# Designing a nanobody against a Weissella minor DUF3467 protein

The target was a DUF3467 domain-containing protein from Weissella minor, possibly a single domain of it. Its binding site combined a helical face, neighbouring strands and an acidic loop.

Target sequence: MGMKIEKTTQFSADLKIDEESTSFVTFSGTVDADGKPNVNFYISDMAIYMAHTNEFMSAFTKFQSEVFDYSNEMLKKETPSKEA

Starting nanobody (VHH): QVQLVESGGGLVQAGDSLRVSCAGSGFFSDFSRMGWFRQAPGKEREFVASISRRGRTDYADSVRGRFTISRDNAESMMYLQMNSLKPEDTAVYYCAAMSLVMFSPRSASAYDYWGQGTQVTVSS

The predicted pose of the binder on its target:
């Protein structure tokens, strides 16, 4: 029986007030070998999060797009264009 | 709520200087970093320069030594002084701002707010 190797692509980003600050939200995401995406976030400073919820939503949307675009491009390689 | 408006673009000759400006509604001190990007016809939007809240600057190699970015947080203005202009500098110039830090400041994805652009044309 041969070894089955499956790859998972991981994405992460820190959301900060400033370049020198520690992050107050961490984004994480994966795309598994079948192209299935998953996206999560963790709030490490609730007070800062509450002061920046609109900016958080914008950042999270951008992070999600990175993960989902990767998933879509991966799935395109497995199902070439079908015309007729 | 945040609006950025560029001005100062125009048609100039190679070797000329031009200063473009970015005016904004709201407090520029709320932005961790501001920058300039440009886009020529048929090309991707490219990083030109950025300046942090504390005044730290970064420049694309193609403009380093010729362009100078500055910001005046009290007046809600950002400037790009462009010297020794070349035909390849022809593009629409966009100002941009980010309030929070997540992506590389050289990436357009890092910026949340964008102006409409101002055309700079450099004839040979």
């Amino acid at each position: 029986m041969g070894m089955k190797i499956e790859k998972t692509t991981q994405f992460s980003a820190d959301l900060k007030i400033d370049e020198e600050s520690t992050s107050f939200v961490t984004f994480s995401g994966t795309v598994d070998a079948d192209g299935k995406p998953n996206v999560n976030f963790y709030i490490s400073d609730m007070a800062i999060y509450m002061a920046h919820t609109n900016e958080f939503m914008s950042a999270f949307t951008k992070f999600q797009s990175e993960v989902f675009d990767y998933s879509n491009e991966m799935l395109k390689k497995e199902t070439p264009s079908k015309e007729a | 709520q945040v609006q950025l408006v560029e001005s100062g673009g125009g048609l100039v000759q190679a070797g000329d200087s031009l200063r473009v400006s970015c005016a904004g509604s709201g407090f520029f001190s709320d932005f961790s970093r501001m920058g300039w990007f440009r886009q020529a016809p048929g090309k991707e939007r490219e990083f030109v320069a950025s300046i942090s809240r504390r005044g730290r600057t970064d420049y694309a190699d193609s403009v380093r030594g010729r362009f100078t970015i500055s910001r005046d947080n009290a007046e809600s203005m950002m400037y790009l002084q462009m010297n020794s202009l070349k035909p390849e500098d022809t593009a629409v110039y966009y100002c941009a701002a980010m309030s929070l830090v997540m992506f590389s400041p050289r990436s357009a994805s890092a910026y949340d707010y964008w102006g409409q652009g101002t055309q700079v044309t450099v004839s040979s």

Residues are numbered sequentially along each chain, without an antibody numbering scheme. Structures and outcomes alike came from computational prediction and scoring of the interface, not from measurement.

In the starting model, binder arginines faced the acidic loop: R33 in CDR1 paired with target E19, and in CDR2, R53 paired with target D18, and R54 and R56 with target E20. CDR3 supplied the hydrophobic stretch L100, V101, M102 and F103, while its S109, Y111 and D112 gathered around target K62. Each step mutated the parent sequence, meaning the best design so far, and was compared with it. Mutations were carried forward only where stated.

Step 1. S52T+D112S scored below the parent sequence. Binder S52 had only grazed target E19, whereas D112 had formed a salt bridge with target K62. Serine cannot supply that negative charge, a plausible cost, but the variant had no reliable modelled pose in which to check this.

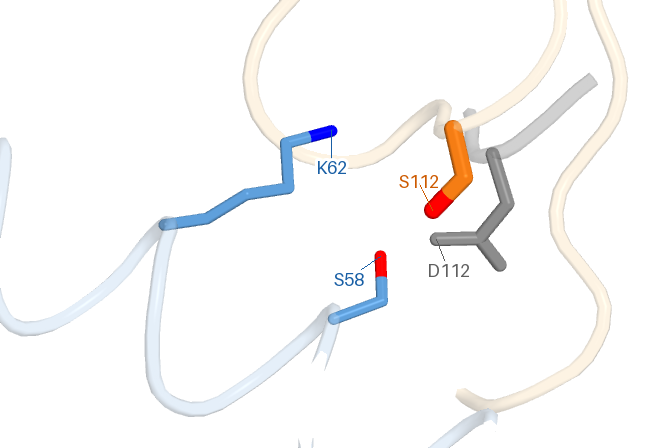
D112S is shown near target S58 and K62, with the old side chain gray, the new one orange and target residues blue. These views use one predicted model apiece and draw its polar contacts as dashes; some don't hold up in repeat predictions, and the text doesn't count them.

Step 2. R53G+D112T underperformed in silico. Binder G53 made no stable contact where arginine had paired with target D18, and T112 merely brushed target K62. New packing of binder S32 on target D18 and binder R54 on target E20 apparently did not make up for the lost salt bridges.

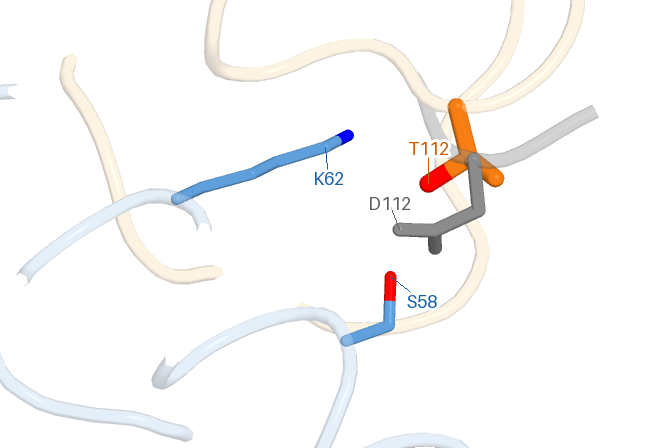
D112T is shown with target S58 and K62.

Step 3. With S32T+S52T+R53T, predicted binding was reduced. The complex could not be modelled with confidence. Both binder serines had touched the acidic loop only lightly, so removing the charge that paired with target D18 seemed the likelier cause, although the added methyl groups may also have mattered.

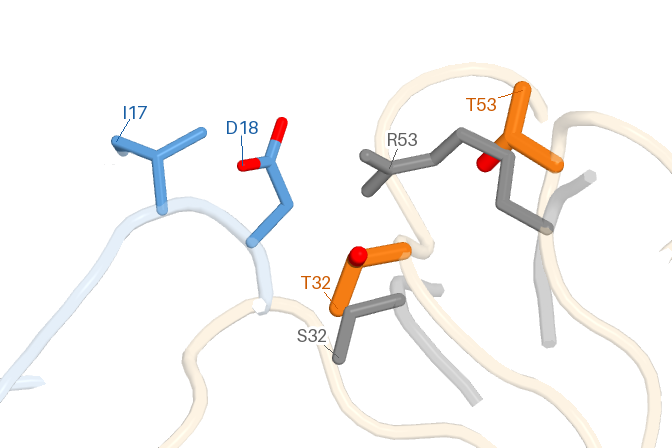
S32T and R53T appear beside target I17 and D18.

Step 4. S52D+L100V+V101M was predicted to be strongly deleterious. No dependable pose emerged. Binder L100 had lain among target L15, K16, I17, F24, H52 and E55, where strands, loop and helix meet, and the shorter valine may not have spanned that space. Binder D52 would also have put a negative charge near target E19.

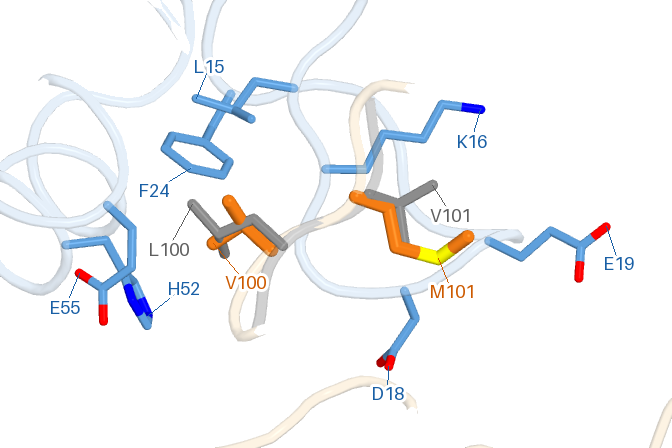
L100V and V101M are shown with target L15, K16, D18, E19, F24, H52 and E55.

Step 5. R53K+M102F scored far below the parent sequence. Binder M102 had nestled against target A13, L15, F27 and A59, where a rigid ring may fit less easily than flexible methionine. Lysine kept the charge facing target D18 but has less reach than arginine. With the pose uncertain, both explanations remained inferences.

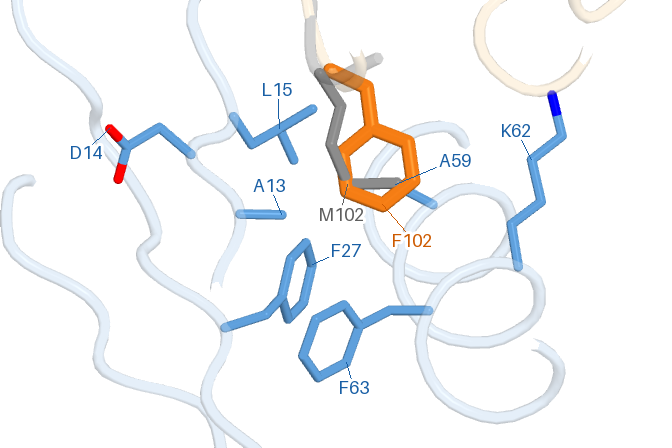
M102F is shown among target A13, D14, L15, F27, A59, K62 and F63.

Step 6. S52L+V101S+Y111I greatly reduced predicted binding. The binder could not be placed reliably. Its V101 had made a backbone-to-backbone hydrogen bond with target K16 and packed against target D18 and E19, while its Y111 backbone had bonded to target K62. Such bonds need no particular side chain, so lost packing or an altered CDR3 shape may have been responsible.

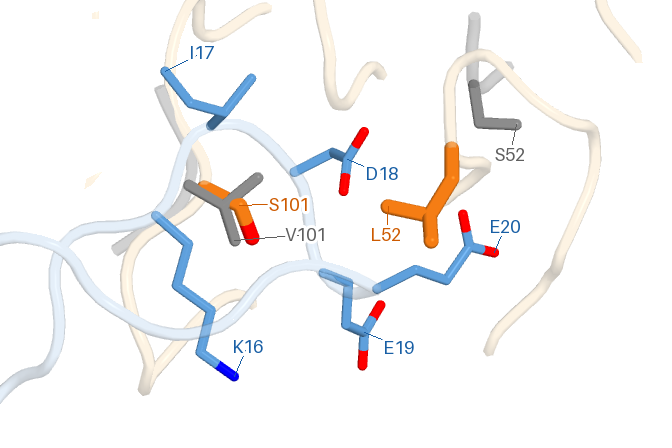
V101S and S52L appear alongside target K16 through E20.

Step 7. R33A+L100F underperformed by a wide margin in silico. Alanine removed the charge that had paired with target E19, and phenylalanine brought a broad ring to leucine's place between target L15, F24 and H52. Either could have disrupted the interface, and no trustworthy pose was available to inspect.

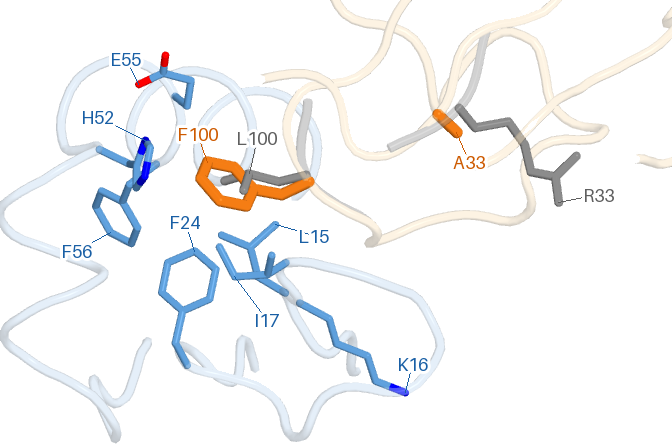
L100F and R33A are shown with target L15, K16, I17, F24, H52, E55 and F56.

Step 8. For V101T+D112K, predicted binding was sharply reduced. The binding geometry was left unresolved. Binder K112 replaced the acidic partner of target K62 with a like charge, making repulsion a reasonable suspect. Threonine preserved valine's branched shape at binder position 101 but made a packing surface more polar.

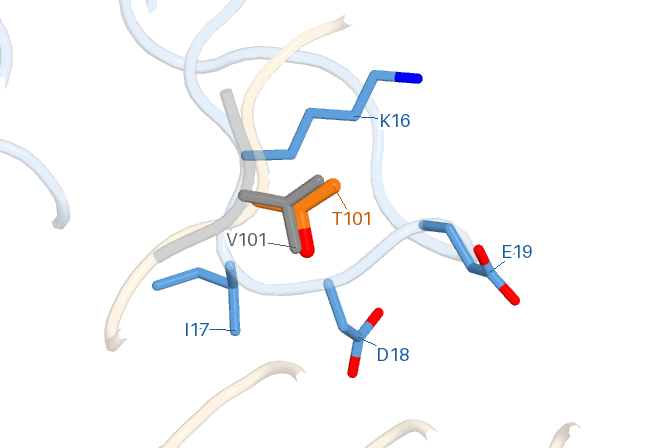
V101T is shown beside target K16, I17, D18 and E19.

Step 9. M102H+F103Y was predicted to be highly deleterious. Binder M102 had occupied a nonpolar patch, and F103 had rested against target K62 and E66. Both replacements added polar groups, which are costly to bury without hydrogen-bond partners. That may explain the result, though the model settled on no convincing pose.

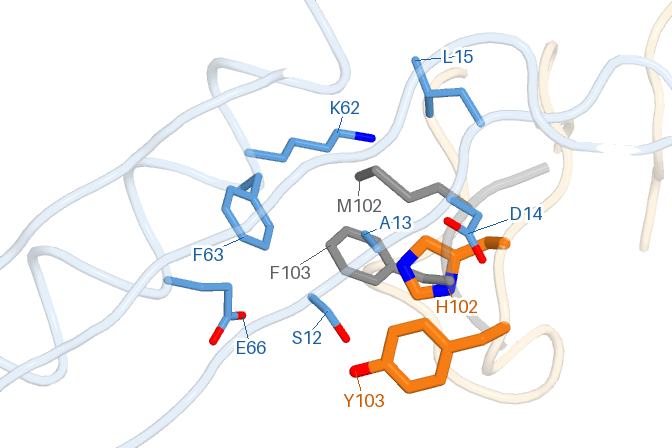
M102H and F103Y appear with target S12, A13, D14, L15, K62, F63 and E66.

Step 10. R33K+F103L scored below the parent sequence. Binder K33 retained the salt bridge to target E19, while L103 still packed against target K62 but no longer against E66. This suggested that the aromatic ring covered the helix better, although a cost from the lysine could not be excluded.

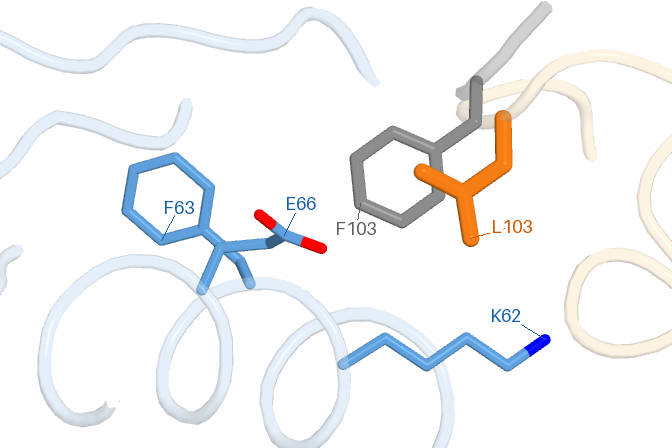
F103L is shown against target K62, F63 and E66.

Step 11. S52G+Y113P underperformed severely in silico. The contacts did not explain this: binder S52 had scarcely met target E19, binder Y113 had no persistent partner, and the variant lacked a reliable pose. Glycine loosens a backbone and proline restricts it, so the nanobody's own loops may have been disturbed.

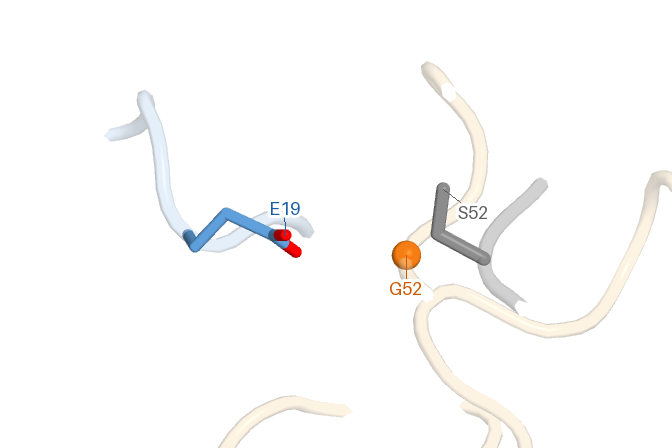
S52G is shown near target E19.

Step 12. L100W+D112G scored far below the parent sequence. No binding mode was predicted with confidence. Tryptophan may have been too bulky for the space that binder L100 had filled, while glycine removed the charge facing target K62 and probably made CDR3 more flexible.

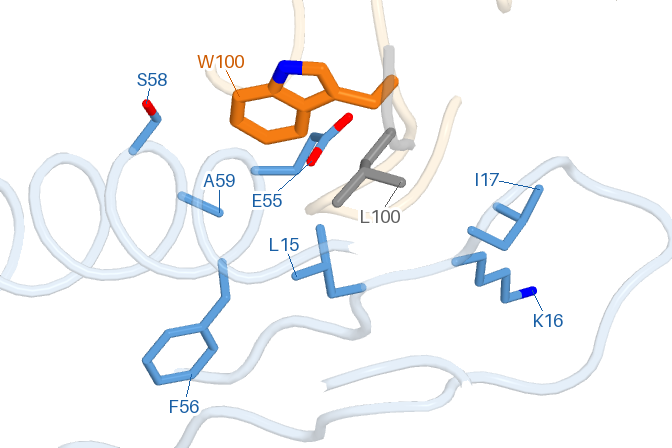
L100W appears among target L15, K16, I17, E55, F56, S58 and A59.

Step 13. S32A+M98A+S99R scored far above the parent sequence and replaced it. Binder S99 had only skimmed target I17 and E55, but R99 packed against E55 and formed a salt bridge with it. Binder A32 remained marginal, and position 98 had no stable target contact before or after. Elsewhere, binder V101 gained packing on target K16, and binder F103 on target A13. A long, positive side chain reaching an acidic helix residue was the most visible explanation, though the alanines may have helped indirectly.

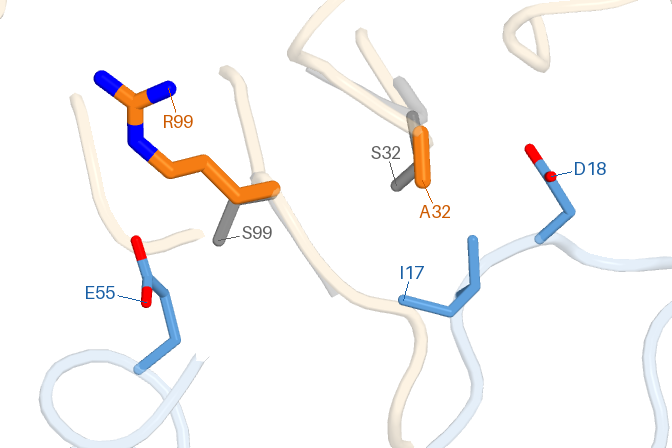
S99R and S32A are shown with target I17, D18 and E55.

Step 14. L100T+D112I greatly reduced predicted binding relative to the new parent sequence. Binder T100 contacted target K16, F24 and E55 but lost leucine's packing on L15, I17 and H52. Binder I112 lay against target E55 and S58, giving up aspartate's hydrogen bond to S58 and salt bridge to K62. The packing recently gained by binder V101 and F103 also disappeared. A salt bridge from binder R56 to target E20 was apparently poor compensation.

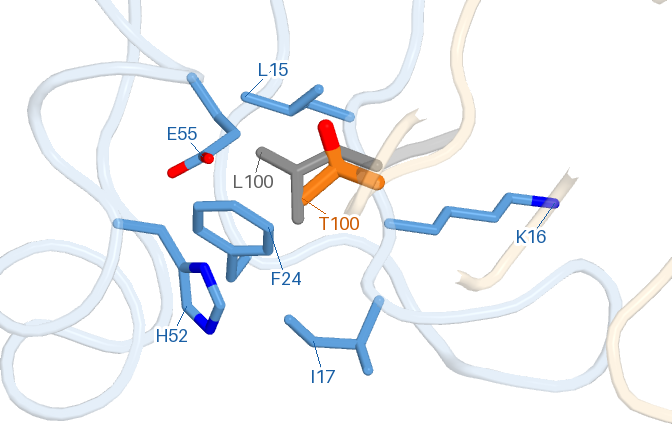
L100T is shown among target L15, K16, I17, F24, H52 and E55.

Step 15. R33K+S52Y was predicted to be strongly deleterious. Unlike in step 10, binder K33 lost hold of target E19, against which binder Y52 now packed, so the tyrosine may have displaced it. Binder R54 and R56 gained salt bridges to target E20 and E19 respectively, while binder F103 lost target A13. New ion pairs thus did not guarantee a better prediction.

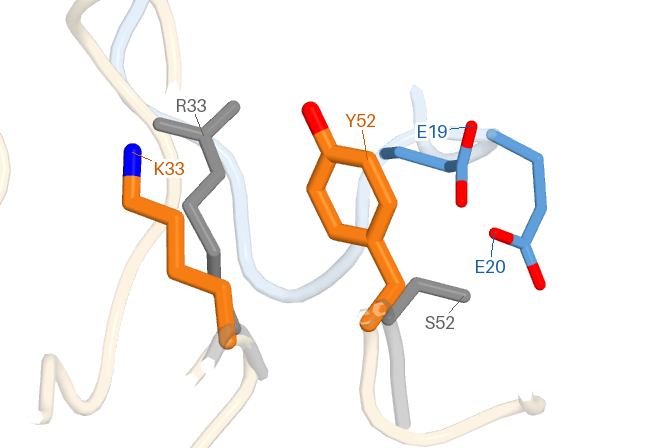
S52Y and R33K appear beside target E19 and E20.

Step 16. A32I+R33K underperformed heavily in silico. The binder's placement was uncertain. Its A32 had sat at the edge of target I17 and D18, where a larger, branched residue may have crowded the loop. Lysine may also have been a less dependable partner than arginine for target E19.

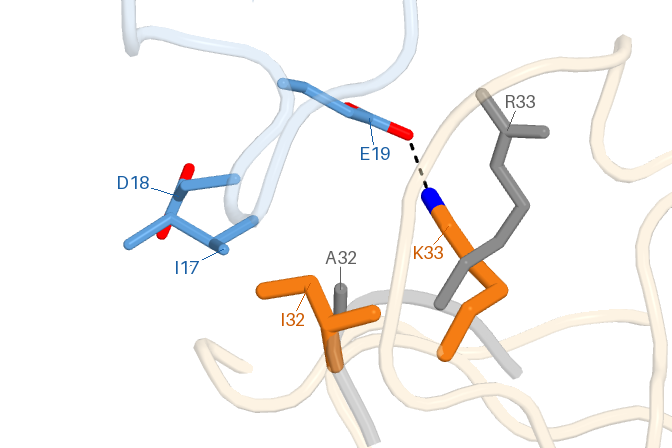
A32I and R33K are shown with target I17, D18 and E19.

Step 17. With M102L+S109T, predicted binding was improved, and both mutations entered the parent sequence. Binder L102 kept contact with target L15, F27 and A59 while exchanging A13 for K62. Binder T109 preserved the backbone hydrogen bond to target K62. Leucine is hydrophobic like methionine but less flexible, and may have fitted more snugly, although its effect was not separated from the threonine's.

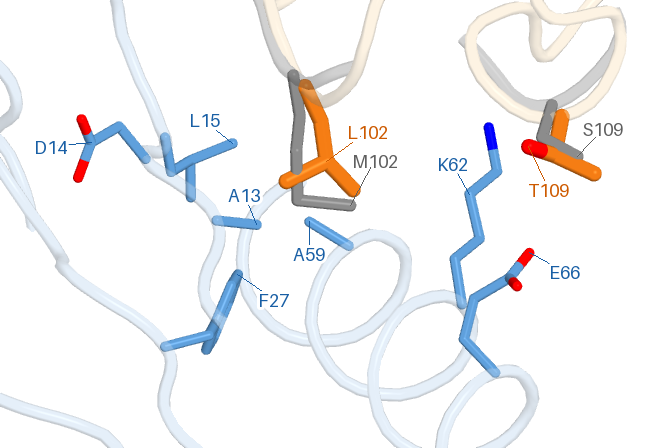
M102L and S109T appear with target A13, D14, L15, F27, A59, K62 and E66.

Step 18. R99K+L102I+D112Q scored far below the updated parent sequence. Binder K99 only grazed target E55, where arginine had packed, and neutral Q112 lost the salt bridge to target K62. Binder I102 gained target A13 and D14 but left K62, and binder F103 lost target E66. Together these changes suggested a looser modelled grip on the helix.

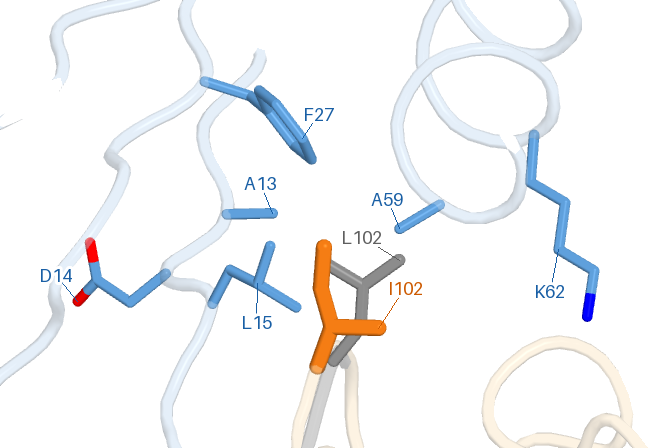
L102I is shown among target A13, D14, L15, F27, A59 and K62.

Step 19. R53K+L102F+A110E sharply reduced predicted binding. Binder K53 lost the salt bridge to target D18, which binder R54 took over. Binder F102 traded target K62 for A13, and binder E110 hardly engaged K62 despite its opposite charge. Binder F103 lost target F63 and E66, and binder Y111 lost its hydrogen bond to target K62. The new ring may have pushed this part of CDR3 off the helix, even though binder R99 gained a salt bridge to target E55 and binder L100 gained packing on target K16.

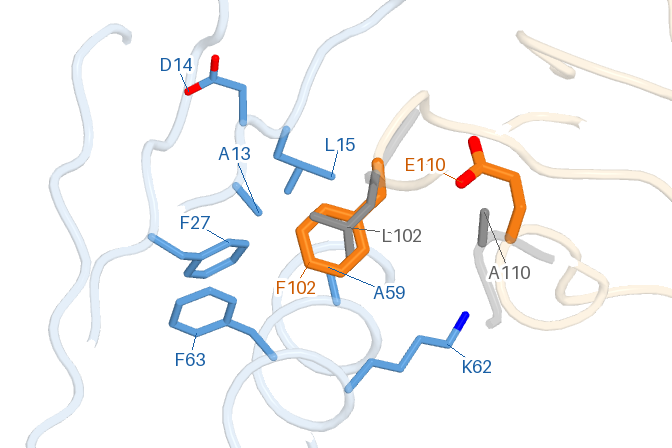
L102F and A110E appear with target A13, D14, L15, F27, A59, K62 and F63.

The best design came from step 17 and carried S32A+M98A+S99R+M102L+S109T. It far outperformed the starting nanobody in silico, and its interface was predicted with confidence.

Final sequence: QVQLVESGGGLVQAGDSLRVSCAGSGFFSDFARMGWFRQAPGKEREFVASISRRGRTDYADSVRGRFTISRDNAESMMYLQMNSLKPEDTAVYYCAAARLVLFSPRSATAYDYWGQGTQVTVSS

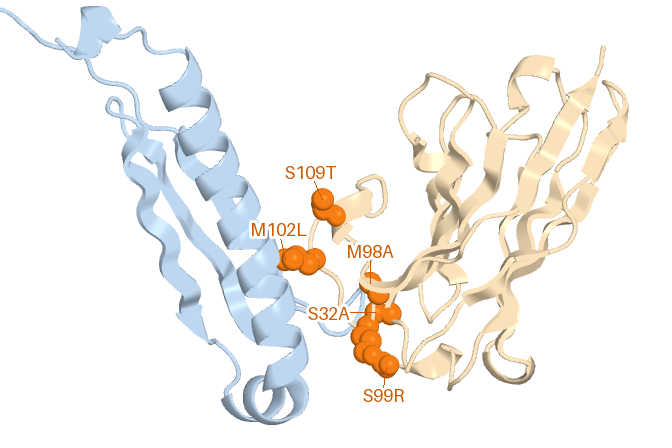
The whole final complex is shown with the target pale blue, the binder pale orange and side chains that differ from the start as orange spheres.

Because every step combined mutations, the preferences of individual positions remained inferences. The predictions favored a closely fitted hydrophobic core in CDR3: leucine at binder position 100 against target L15, I17, F24, H52 and E55; valine at 101, backbone-bonded to target K16; leucine at 102 against target L15, F27, A59 and K62; and phenylalanine at 103 across target A13, K62, F63 and E66.

Around that core, they favored complementary charges: arginines at binder positions 33, 53 and 99 facing target E19, D18 and E55 respectively, and aspartate at 112 facing target K62, which also bonded to the backbones of binder T109 and Y111. The starting salt bridges to target E20 were absent from the final model and appeared dispensable.

The predictions disfavored designs with smaller or aromatic residues at binder position 100, rings or isoleucine at 102, added polarity in the core, proline at 113, or loss of the negative charge at 112. Even lysine in place of arginine at 33, 53 or 99 appeared only in designs that underperformed, suggesting that this target called for the right reach and shape as well as the right charge.